The target is ribosomal small subunit pseudouridine synthase A from Vibrio parahaemolyticus serotype O3:K6.

Target sequence: MRLDKYLCDALGATRKQATKIIKSGEVLVDGEVQKSGSFKVPEGGVVEWDGREVGAPGPRYIMLYKPADFVCSHEDGYNPTAFVLLDEPKVENLHFAGRLDVDTTGLVLITDDGQWSHRITSPKHKCKKTYRVWLADAIQPDYVEKFAQGIELRNEREATLPAHLEIVNEAENEVLLTIVEGKYHQVKRMFAALGNKVELLHRERIGDIVLDDTLEPGDYRYLTQEEVDSVWN

Starting minibinder: MTELERQQAAILAEYRAKMTAVISKFRNKSDRFFGERVLDYILDYFAEQPARSAEELERKLQAFLEYLERKVRRDAAR

Structure prediction before any mutation:
Amino acid sequence: MRLDKYLCDALGATRKQATKIIKSGEVLVDGEVQKSGSFKVPEGGVVEWDGREVGAPGPRYIMLYKPADFVCSHEDGYNPTAFVLLDEPKVENLHFAGRLDVDTTGLVLITDDGQWSHRITSPKHKCKKTYRVWLADAIQPDYVEKFAQGIELRNEREATLPAHLEIVNEAENEVLLTIVEGKYHQVKRMFAALGNKVELLHRERIGDIVLDDTLEPGDYRYLTQEEVDSVWN
Amino acid sequence: MTELERQQAAILAEYRAKMTAVISKFRNKSDRFFGERVLDYILDYFAEQPARSAEELERKLQAFLEYLERKVRRDAAR
């Protein structure tokens, strides 16, 4: 890869900015100053700028704690985009691996790796997603069985796939629900079909990736390599 | 300018002042700069895409103010 492109991709710099940085003599490749933007960075080569390593431009994998009132899209006519919460270069190249409704909070995954995101979102792979749900009405004794058997939703040809419901706090009408599909507004529609209403909805898990409990609403971090690799399990 | 538009402009100005005060508490210049970018985006967004009511605008802006306050609190804890 050309050194100027390397800096453009890794730092979000323009070609003009990258050329200026390189010509300044502040860039090292494998410990040696490089002043040519056309210099080809060796595979596995170490690039440094101003005494700091510039990581190889690669796929990005981000966990975001999505707050309410942000949309999982680059644009929306009524709500600000969740991408504004990312202080990252080339945000326009990122997309969500699974979206949340505007009023839903919790774990979203963001990447520029289309094969990785497809592995998560494709119905074929039945990726588990776990939601914490607060209900308007009391939890009924037959919910666990009904979710396990599948629920008929309006305007769907087939009942929902078996889902796992765990009662967390009966006094707060709080449950955990794990589903393996992503029909439109599915969790809300499942409870509506049982005569209840979802008041708050929070996604805490996608596959083996769990929302980091050190994050607050609007915070994000890069995934660990273990988390990235887990989607292929 | 309609009465709703005047109410919304006043709310935006009020929240710009509140959010600016919160952002000034960031210790790190980089975080302060990011906070200012978020502030400008949010306020410009609602200036161009008005909420359906003054109450809705205030509720949404309060949520963003609380987001900024959490970021500042997290910064102070480091």
């Amino acid at each position: 890869m050309r050194l100027d492109k390397y800096l453009c991709d890794a730092l979000g710099a323009t070609r003009k900015q990258a050329t200026k940085i390189i010509k300044s003599g502040e860039v090292l490749v494998d410990g040696e100053v490089q002043k040519s933007g056309s210099f080809k960075v060796p595979e596995g080569g170490v690039v440094e700028w101003d005494g700091r390593e510039v990581g190889a431009p690669g796929p990005r994998y981000i966990m975001l704690y999505k707050p309410a009132d942000f949309v999982c899209s680059h644009e929306d006519g009524y709500n600000p985009t969740a991408f504004v919460l990312l202080d990252e270069p080339k945000v326009e190249n990122l997309h969500f691996a699974g979206r949340l409704d505007v009023d839903t909070t919790g774990l979203v995954l963001i990447t520029d790796d289309g094969q990785w995101s497809h592995r998560i979102t494709s119905p074929k792979h039945k990726c588990k997603k776990t939601y914490r749900v607060w209900l308007a009405d009391a939890i009924q004794p037959d919910y666990v069985e009904k979710f396990a058997q599948g629920i008929e939703l309006r305007n769907e040809r087939e009942a929902t796939l078996p889902a796992h419901l765990e009662i967390v706090n009966e006094a707060e009408n709080e449950v955990l629900l794990t589903i393996v599909e992503g029909k439109y507004h599915q969790v809300k529609r499942m409870f509506a079909a049982l005569g209840n209403k979802v008041e708050l909805l929070h996604r805490e898990r996608i596959g083996d990736i769990v929302l980091d409990d050190t994050l607050e609403p609007g915070d994000y971090r890069y995934l660990t390599q273990e988390e990235v690799d887990s989607v292929w399990n | 300018m309609t009465e709703l538009e005047r109410q919304q402009a006043a709310i935006l100005a009020e929240y710009r002042a509140k959010m600016t005060a919160v952002i000034s508490k960031f210790r790190n210049k980089s975080d302060r700069f990011f906070g200012e970018r978020v502030l400008d985006y949010i306020l410009d967004y609602f200036a161009e895409q008005p909420a359906r009511s003054a109450e809705e605008l205030e509720r949404k802006l309060q949520a963003f103010l609380e987001y900024l306050e959490r970021k500042v609190r997290r910064d102070a804890a480091r």

Nothing here is measured in a lab: the structures and the effects on binding are all computed predictions.

## Round 1

The binder takes Tyr41→His/Phe46→Trp/Gln49→His/Arg74→Phe, spanning helix 2, the following loop and helix 3. The starting design cannot be placed reliably on the target, so its contacts are unknown. The set is predicted to destabilize the complex and is dropped. This variant's placement is also uncertain, leaving no structural explanation.

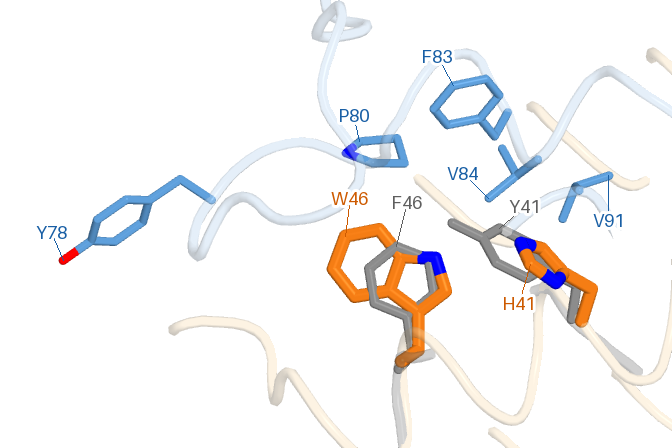
Tyr41→His/Phe46→Trp near target Tyr78, Pro80 and Val84, with old side chains gray, new ones orange and target residues blue. Each close-up shows one of several predicted models, with close polar atoms joined by dashes; only those that persist from model to model count as bonds in the text.

## Round 2

Again from the start, Phe34→Arg/Tyr45→Val/Phe46→Ile/Arg74→Tyr removes three rings from helix 2 and adds one to helix 3. The prediction is a less stable complex, so the start stays. Neither design docks convincingly enough to show why.

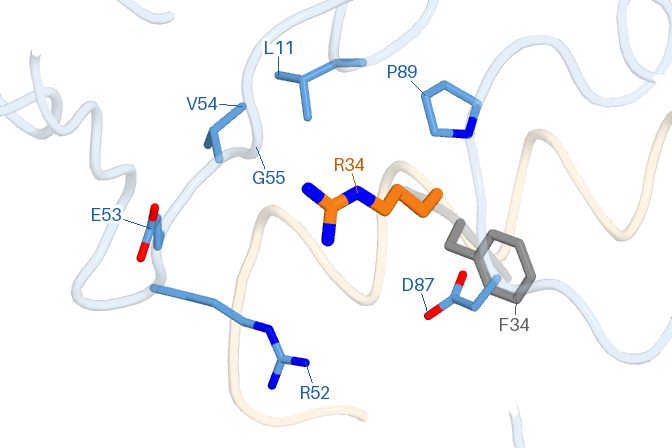
Phe34→Arg, with the old binder overlaid on the new pose, near target Leu11, Arg52 and Asp87.

## Round 3

Tyr45→Phe/Tyr67→Trp/Arg74→Lys makes one conservative swap in helix 2 and two in helix 3, at positions with no established contacts. Together they are predicted to stabilize the complex greatly, giving a new best design so far.

The binder now has a well-defined pose. Phe45 rests against the target's Tyr78, Asn79 and Pro80 loop. Trp67 lies on target Leu85 and Gly218, hydrogen bonding to the latter's backbone, and Lys74 forms salt bridges with target Glu216 and Asp219. Ring packing plus complementary charge probably anchors both helices, though no single change can take the credit.

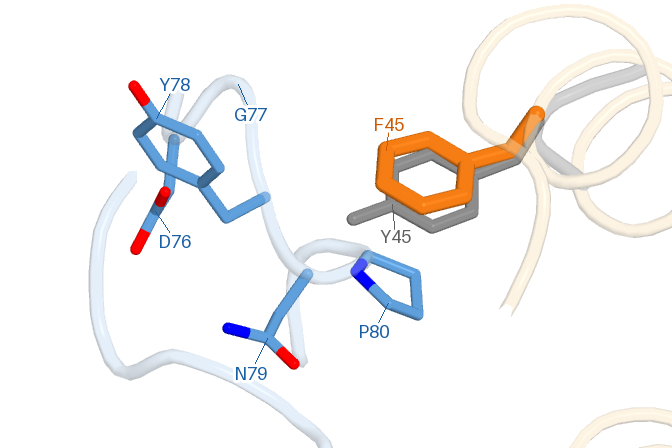
Tyr45→Phe, overlaid on the new pose, beside the target loop from Asp76 to Pro80.

## Round 4

Arg52→Thr alters a binder loop residue that makes no lasting contact with the target. It is predicted to stabilize the complex slightly and is kept. Thr52 does not engage the target either, so contacts don't explain the small gain.

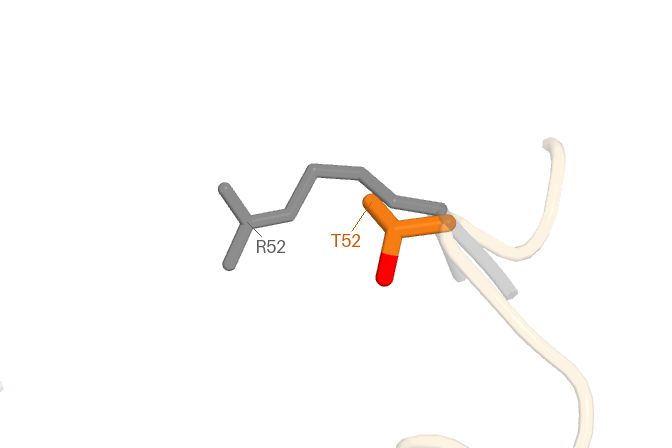
Binder Arg52→Thr, with no target residue near enough to draw.

## Round 5

Next comes Asn28→Gln/Asp31→Lys. The binder's loop residue Asn28 grazes target Arg52, while Asp31 in helix 2 sits near the similarly charged target Asp87. Predicted stability hardly moves, and the pair is left behind.

Gln28 has no steady partner, and Lys31 lies against target Arg52 and bonds to the Gly51 backbone. Binder Arg32 gains a salt bridge to target Asp87, but Phe64 leaves target Phe70, so gains and losses may cancel.

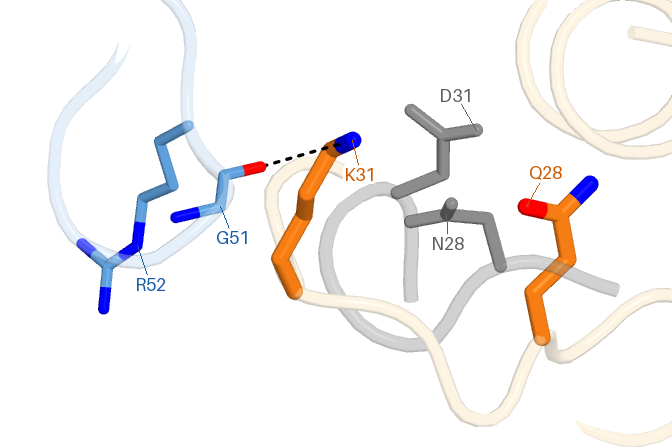
Asn28→Gln/Asp31→Lys in overlay, with target Gly51 and Arg52.

## Round 6

Phe45→His/Trp67→Tyr/Arg78→Gln replaces the ring on the target's Tyr78 loop, the ring on target Leu85 and Gly218, and the binder's free last residue. The complex is predicted to be about as stable as before, and nothing carries forward.

His45 hydrogen bonds to target Asp76 and the Gly77 and Tyr78 backbones, while Gln78 brushes target Arg52. Tyr67 keeps the packing but lacks tryptophan's backbone bond, and packing on target Asp69 and Phe70 disappears, possibly offsetting the new bonds.

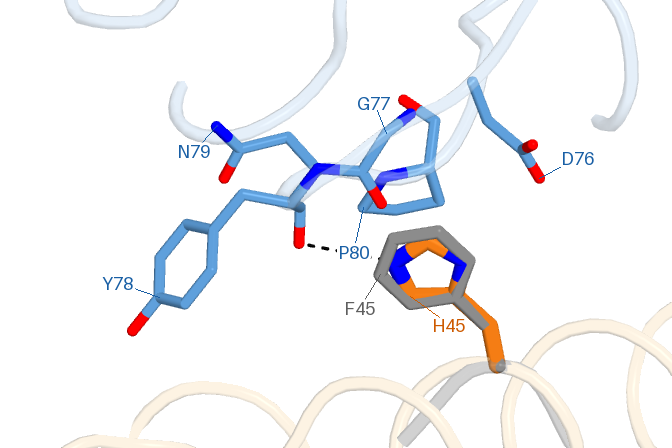
Phe45→His in overlay, beside target Asp76 through Pro80.

## Round 7

Phe34→His/Val38→Leu changes two helix 2 residues: Phe34 rests on target Leu86 and Asp87, and Val38 on target Val84. The pair is predicted to destabilize the complex severely and is discarded.

Both replacements keep those partners, but binder Trp67 loses target Leu85. The larger leucine may shift the helix, or histidine may pack less well than phenylalanine; this round cannot separate the two.

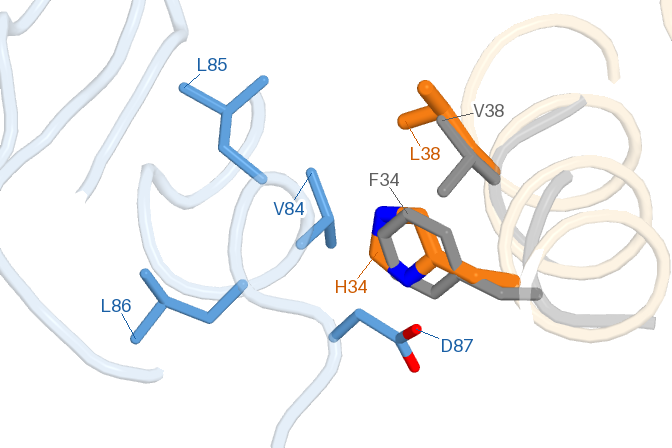
Phe34→His/Val38→Leu in overlay, with target Val84 through Asp87.

## Round 8

Phe45→Ser/Phe64→Trp/Arg70→Tyr involves three contact sites. Phe45 covers the target's Tyr78 loop. In helix 3, Phe64 meets target Phe70, and Arg70 pairs with target Glu216 and bonds to the Pro217 backbone.

A large destabilization is predicted, and the set is dropped. The binder no longer has a dependable pose. Losing a ring and a salt bridge while adding bulk could plausibly undo the fit.

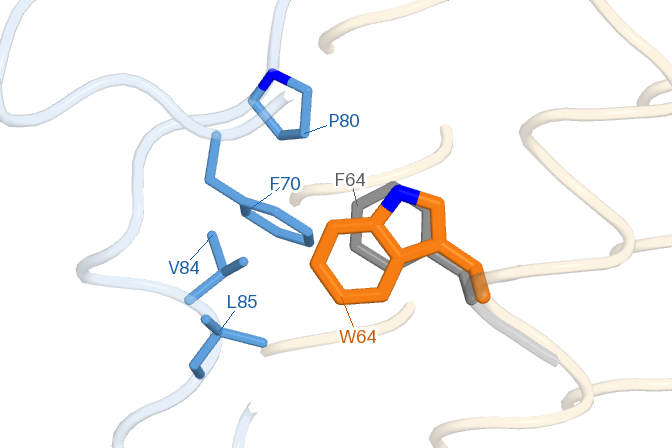
Phe64→Trp in overlay, near target Phe70, Pro80, Val84 and Leu85.

## Round 9

In Asp31→Asn/Phe46→Tyr, both on helix 2, the old aspartate lies near target Asp87 and the phenylalanine only skims target Pro80. These changes are predicted to stabilize the complex and join the best design so far.

Asn31 makes no steady contact, while Tyr46 settles onto Pro80. Binder Phe34 gains target Leu85, and Ile42 takes over from Phe64 on target Phe70. Less charge repulsion and closer packing are both plausible contributors.

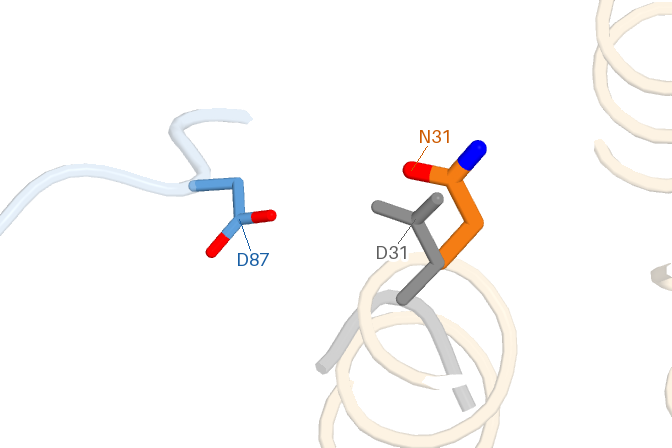
Asp31→Asn with target Asp87.

## Round 10

Phe34→His/Glu36→Ala/Gln49→Asn replaces the ring spanning target Leu85 to Asp87, a helix 2 glutamate with no partner, and a loop residue lying on target Tyr78. The modelled complex is destabilized, so these are not kept.

His34 retains the packing partners and adds a bond to the target's Val84 backbone. Ala36 stays free, and Asn49 merely grazes target Gly77. The extra bond may not repay burying a more polar ring, though the lost Tyr78 contact could also matter.

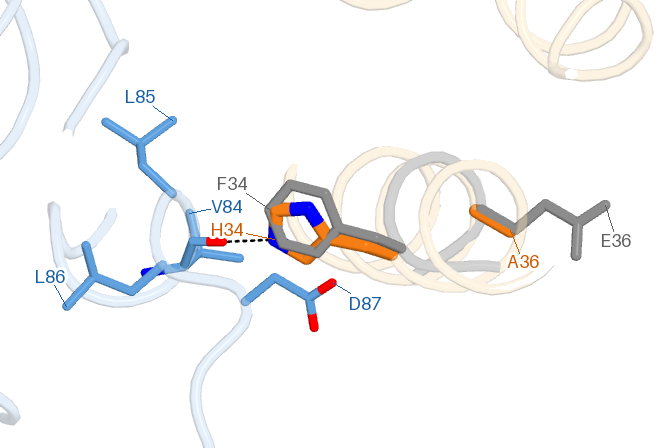
Phe34→His/Glu36→Ala with target Val84 through Asp87.

## Round 11

Gln8→Leu/Phe34→His/Phe45→His/Gln49→Asn combines a noncontacting helix 1 position with the ring on target Leu85 to Asp87 and two residues on the target's Tyr78 loop. Predicted stability is essentially unchanged, and the Round 9 design stays.

Leu8 remains free. His34 bonds to the target's Val84 backbone but loses both leucines. His45 bonds to the target's Gly77 and Tyr78 backbones, Asn49 lies on Tyr78, and binder Tyr41 gains a bond to target Asp76. A richer polar network here may compensate for poorer packing at position 34.

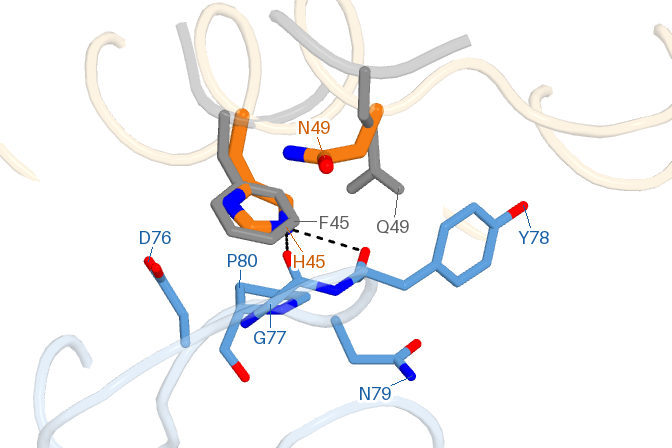
Phe45→His/Gln49→Asn beside target Asp76 through Pro80.

## Round 12

Phe45→Met/Trp67→His/Arg70→Leu swaps the residues holding the target's Tyr78 loop, its Leu85 and Gly218 patch, and its Glu216, respectively. The trio is predicted to destabilize the complex sharply and is set aside.

Met45 stays on the loop but misses target Pro80, His67 moves to target Pro217, and Leu70 hardly reaches Glu216. Helix 3 probably loses much of its grip without the salt bridge and two backbone hydrogen bonds.

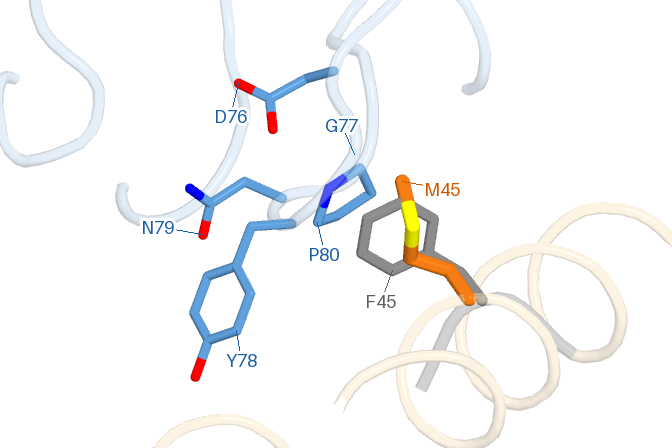
Phe45→Met beside target Asp76 through Pro80.

## Round 13

Phe45→His/Ala51→Pro/Trp67→Tyr revisits the rings on the target's Tyr78 loop and Leu85 patch, and alters a loop alanine with no target contact. The prediction is a more stable complex, and all three carry forward.

His45 lies against target Asp76, Asn79 and Pro80 and bonds to the Tyr78 backbone. Pro51 brushes Tyr78, and Tyr67 still covers target Leu85 and Gly218. Binder Tyr41 bonds to Asp76, and Lys60 pairs with target Asp69. The same ring swaps bring no net gain in Round 6, so loop stiffening by proline or the Round 9 background may matter.

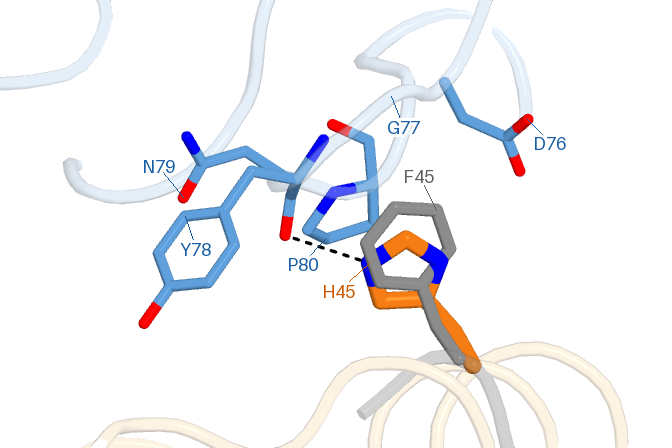
Phe45→His with target Asp76, Tyr78, Asn79 and Pro80.

## Round 14

The changes are Ala10→Glu/Ser30→Arg/Gln49→Asn/Thr52→Glu. Ala10 in helix 1 has no partner, Ser30 in helix 2 skims target Arg52 and Asp87, and both loop residues graze target Tyr78. The predicted effect on stability is neutral, and none is kept.

Arg30 forms a salt bridge with Asp87 and bonds to the target's Trp49 and Arg52 backbones. Asn49 rests on Tyr78, while neither glutamate engages. Binder Arg37 loses its own bridge to Asp87, so one ion pair may simply replace another.

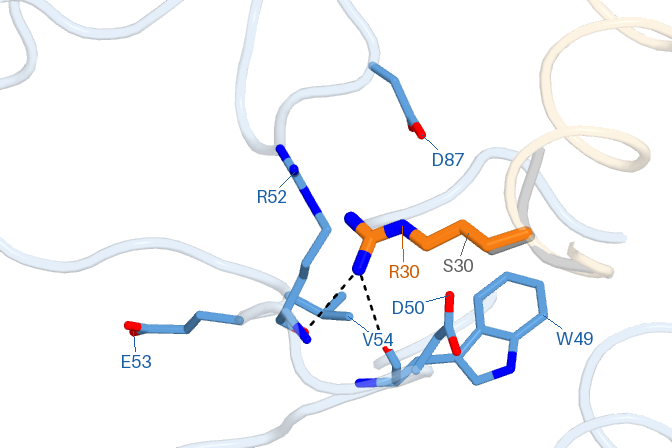
Ser30→Arg in overlay, near target Trp49, Arg52 and Asp87.

## Round 15

Arg37→Tyr/Tyr41→His/Arg78→Gln alters the middle of helix 2 and the free terminus. Arg37 pairs with target Asp87, while Tyr41 covers target Pro80 and Val84 and bonds to Asp76 and the Thr81 backbone. The complex is predicted to be about equally stable, so the Round 13 design remains.

Both new rings lie on Val84, His41 preserves the Asp76 bond, and Gln78 stays free. A new bridge from binder Lys71 to target Asp219 may help offset the lost one.

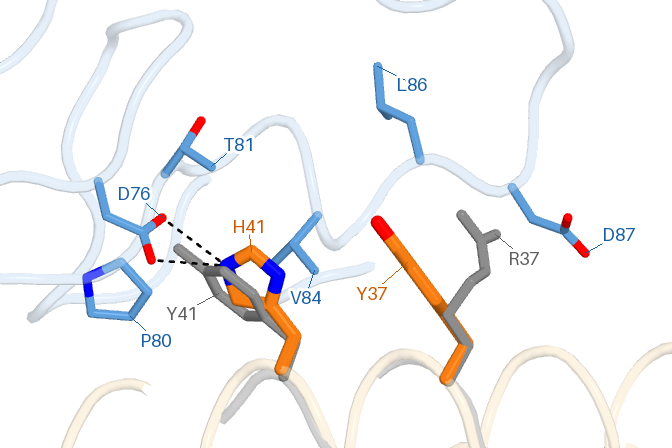
Arg37→Tyr/Tyr41→His with target Asp76, Pro80, Val84 and Asp87.

## Round 16

In Ser30→Arg/Leu39→Arg/Gln49→Asn/Phe64→Val, Ser30 lightly touches target Arg52 and Asp87, Leu39 in helix 2 has no partner, Gln49 skims target Gly77 and Tyr78, and Phe64 rests on target Phe70. The combination is predicted to stabilize the complex and becomes the best design so far.

Arg30 pairs with Asp87 despite the nearby positive Arg52, and this time binder Arg37 keeps its bridge too. Arg39 is unengaged, and Asn49 and Val64 make only glancing contacts. The double bridge could explain the difference from Round 14, but no change is isolated.

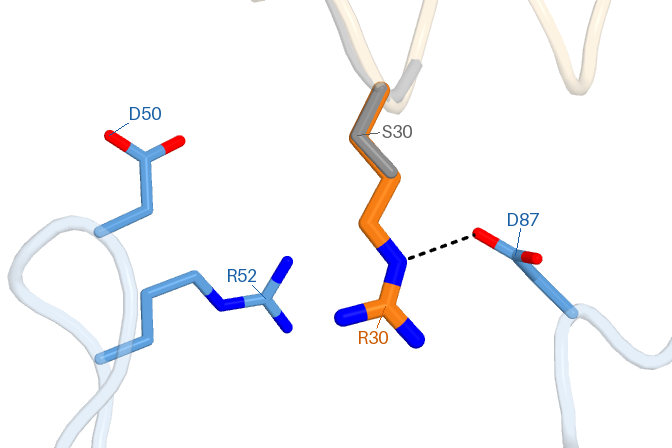
Ser30→Arg with target Asp50, Arg52 and Asp87.

## Round 17

His45→Thr shrinks a residue that bonds to target Asp76 and the Tyr78 backbone. Predicted stability holds about level, and histidine stays.

Thr45 still lies on target Asn79 and Pro80, but both bonds go, as do the links from binder Tyr41 to Asp76 and from Arg37 to target Asp87. New bonds from binder Asn28 and Arg30 to target Asp50 and the Trp49 backbone may compensate.

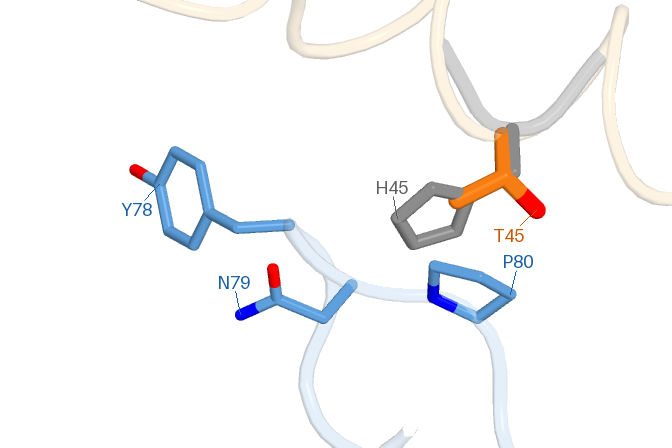
His45→Thr in overlay, with target Tyr78, Asn79 and Pro80.

## What the predictions favor

The best design overall comes from Round 16, with a complex predicted to be far more stable than the starting one.

Final sequence: MTELERQQAAILAEYRAKMTAVISKFRNKRNRFFGERVRDYILDHYAENPPTSAEELERKLQAVLEYLERKVRKDAAR

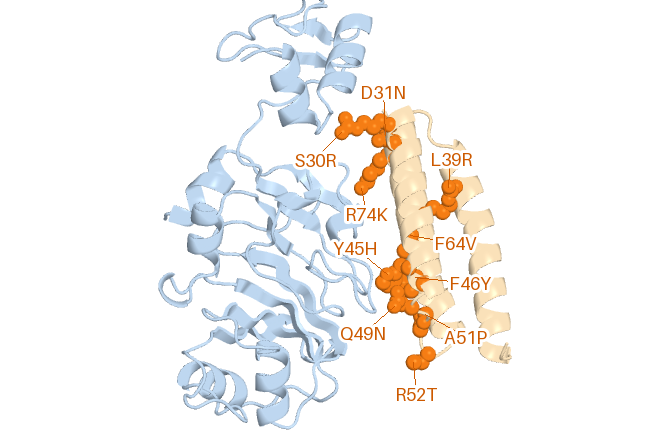
The whole final complex, with the target pale blue, the binder pale orange and side chains that differ from the start as orange spheres.

Helices 2 and 3 carry the interface, and the predictions favor rings at its center. Binder Phe34 covers target Leu85 to Asp87, Tyr41 spans target Asp76, Pro80, Thr81 and Val84, and Tyr or Trp at 67 covers target Leu85 and Gly218. Binder Ile42 and Tyr46 add packing on Pro80. Position 45 suits a side chain that reaches target Asn79 and Pro80: histidine adds hydrogen bonds, but threonine does about as well.

Around this center, they favor positive side chains facing the target's acids: binder Arg30 and Arg37 at Asp87, Arg59 and Lys60 at Asp69, Arg70 at Glu216, and Lys74 at Glu216 and Asp219. A neutral residue at binder position 31 avoids placing another acid beside Asp87.

The predictions argue against replacing binder Phe34 or Arg70, since no variant doing so comes out ahead. Leu38, Ser45, Met45, Trp64 and His67 in the binder also deserve caution, although each appears only alongside other changes in a strongly disfavored set.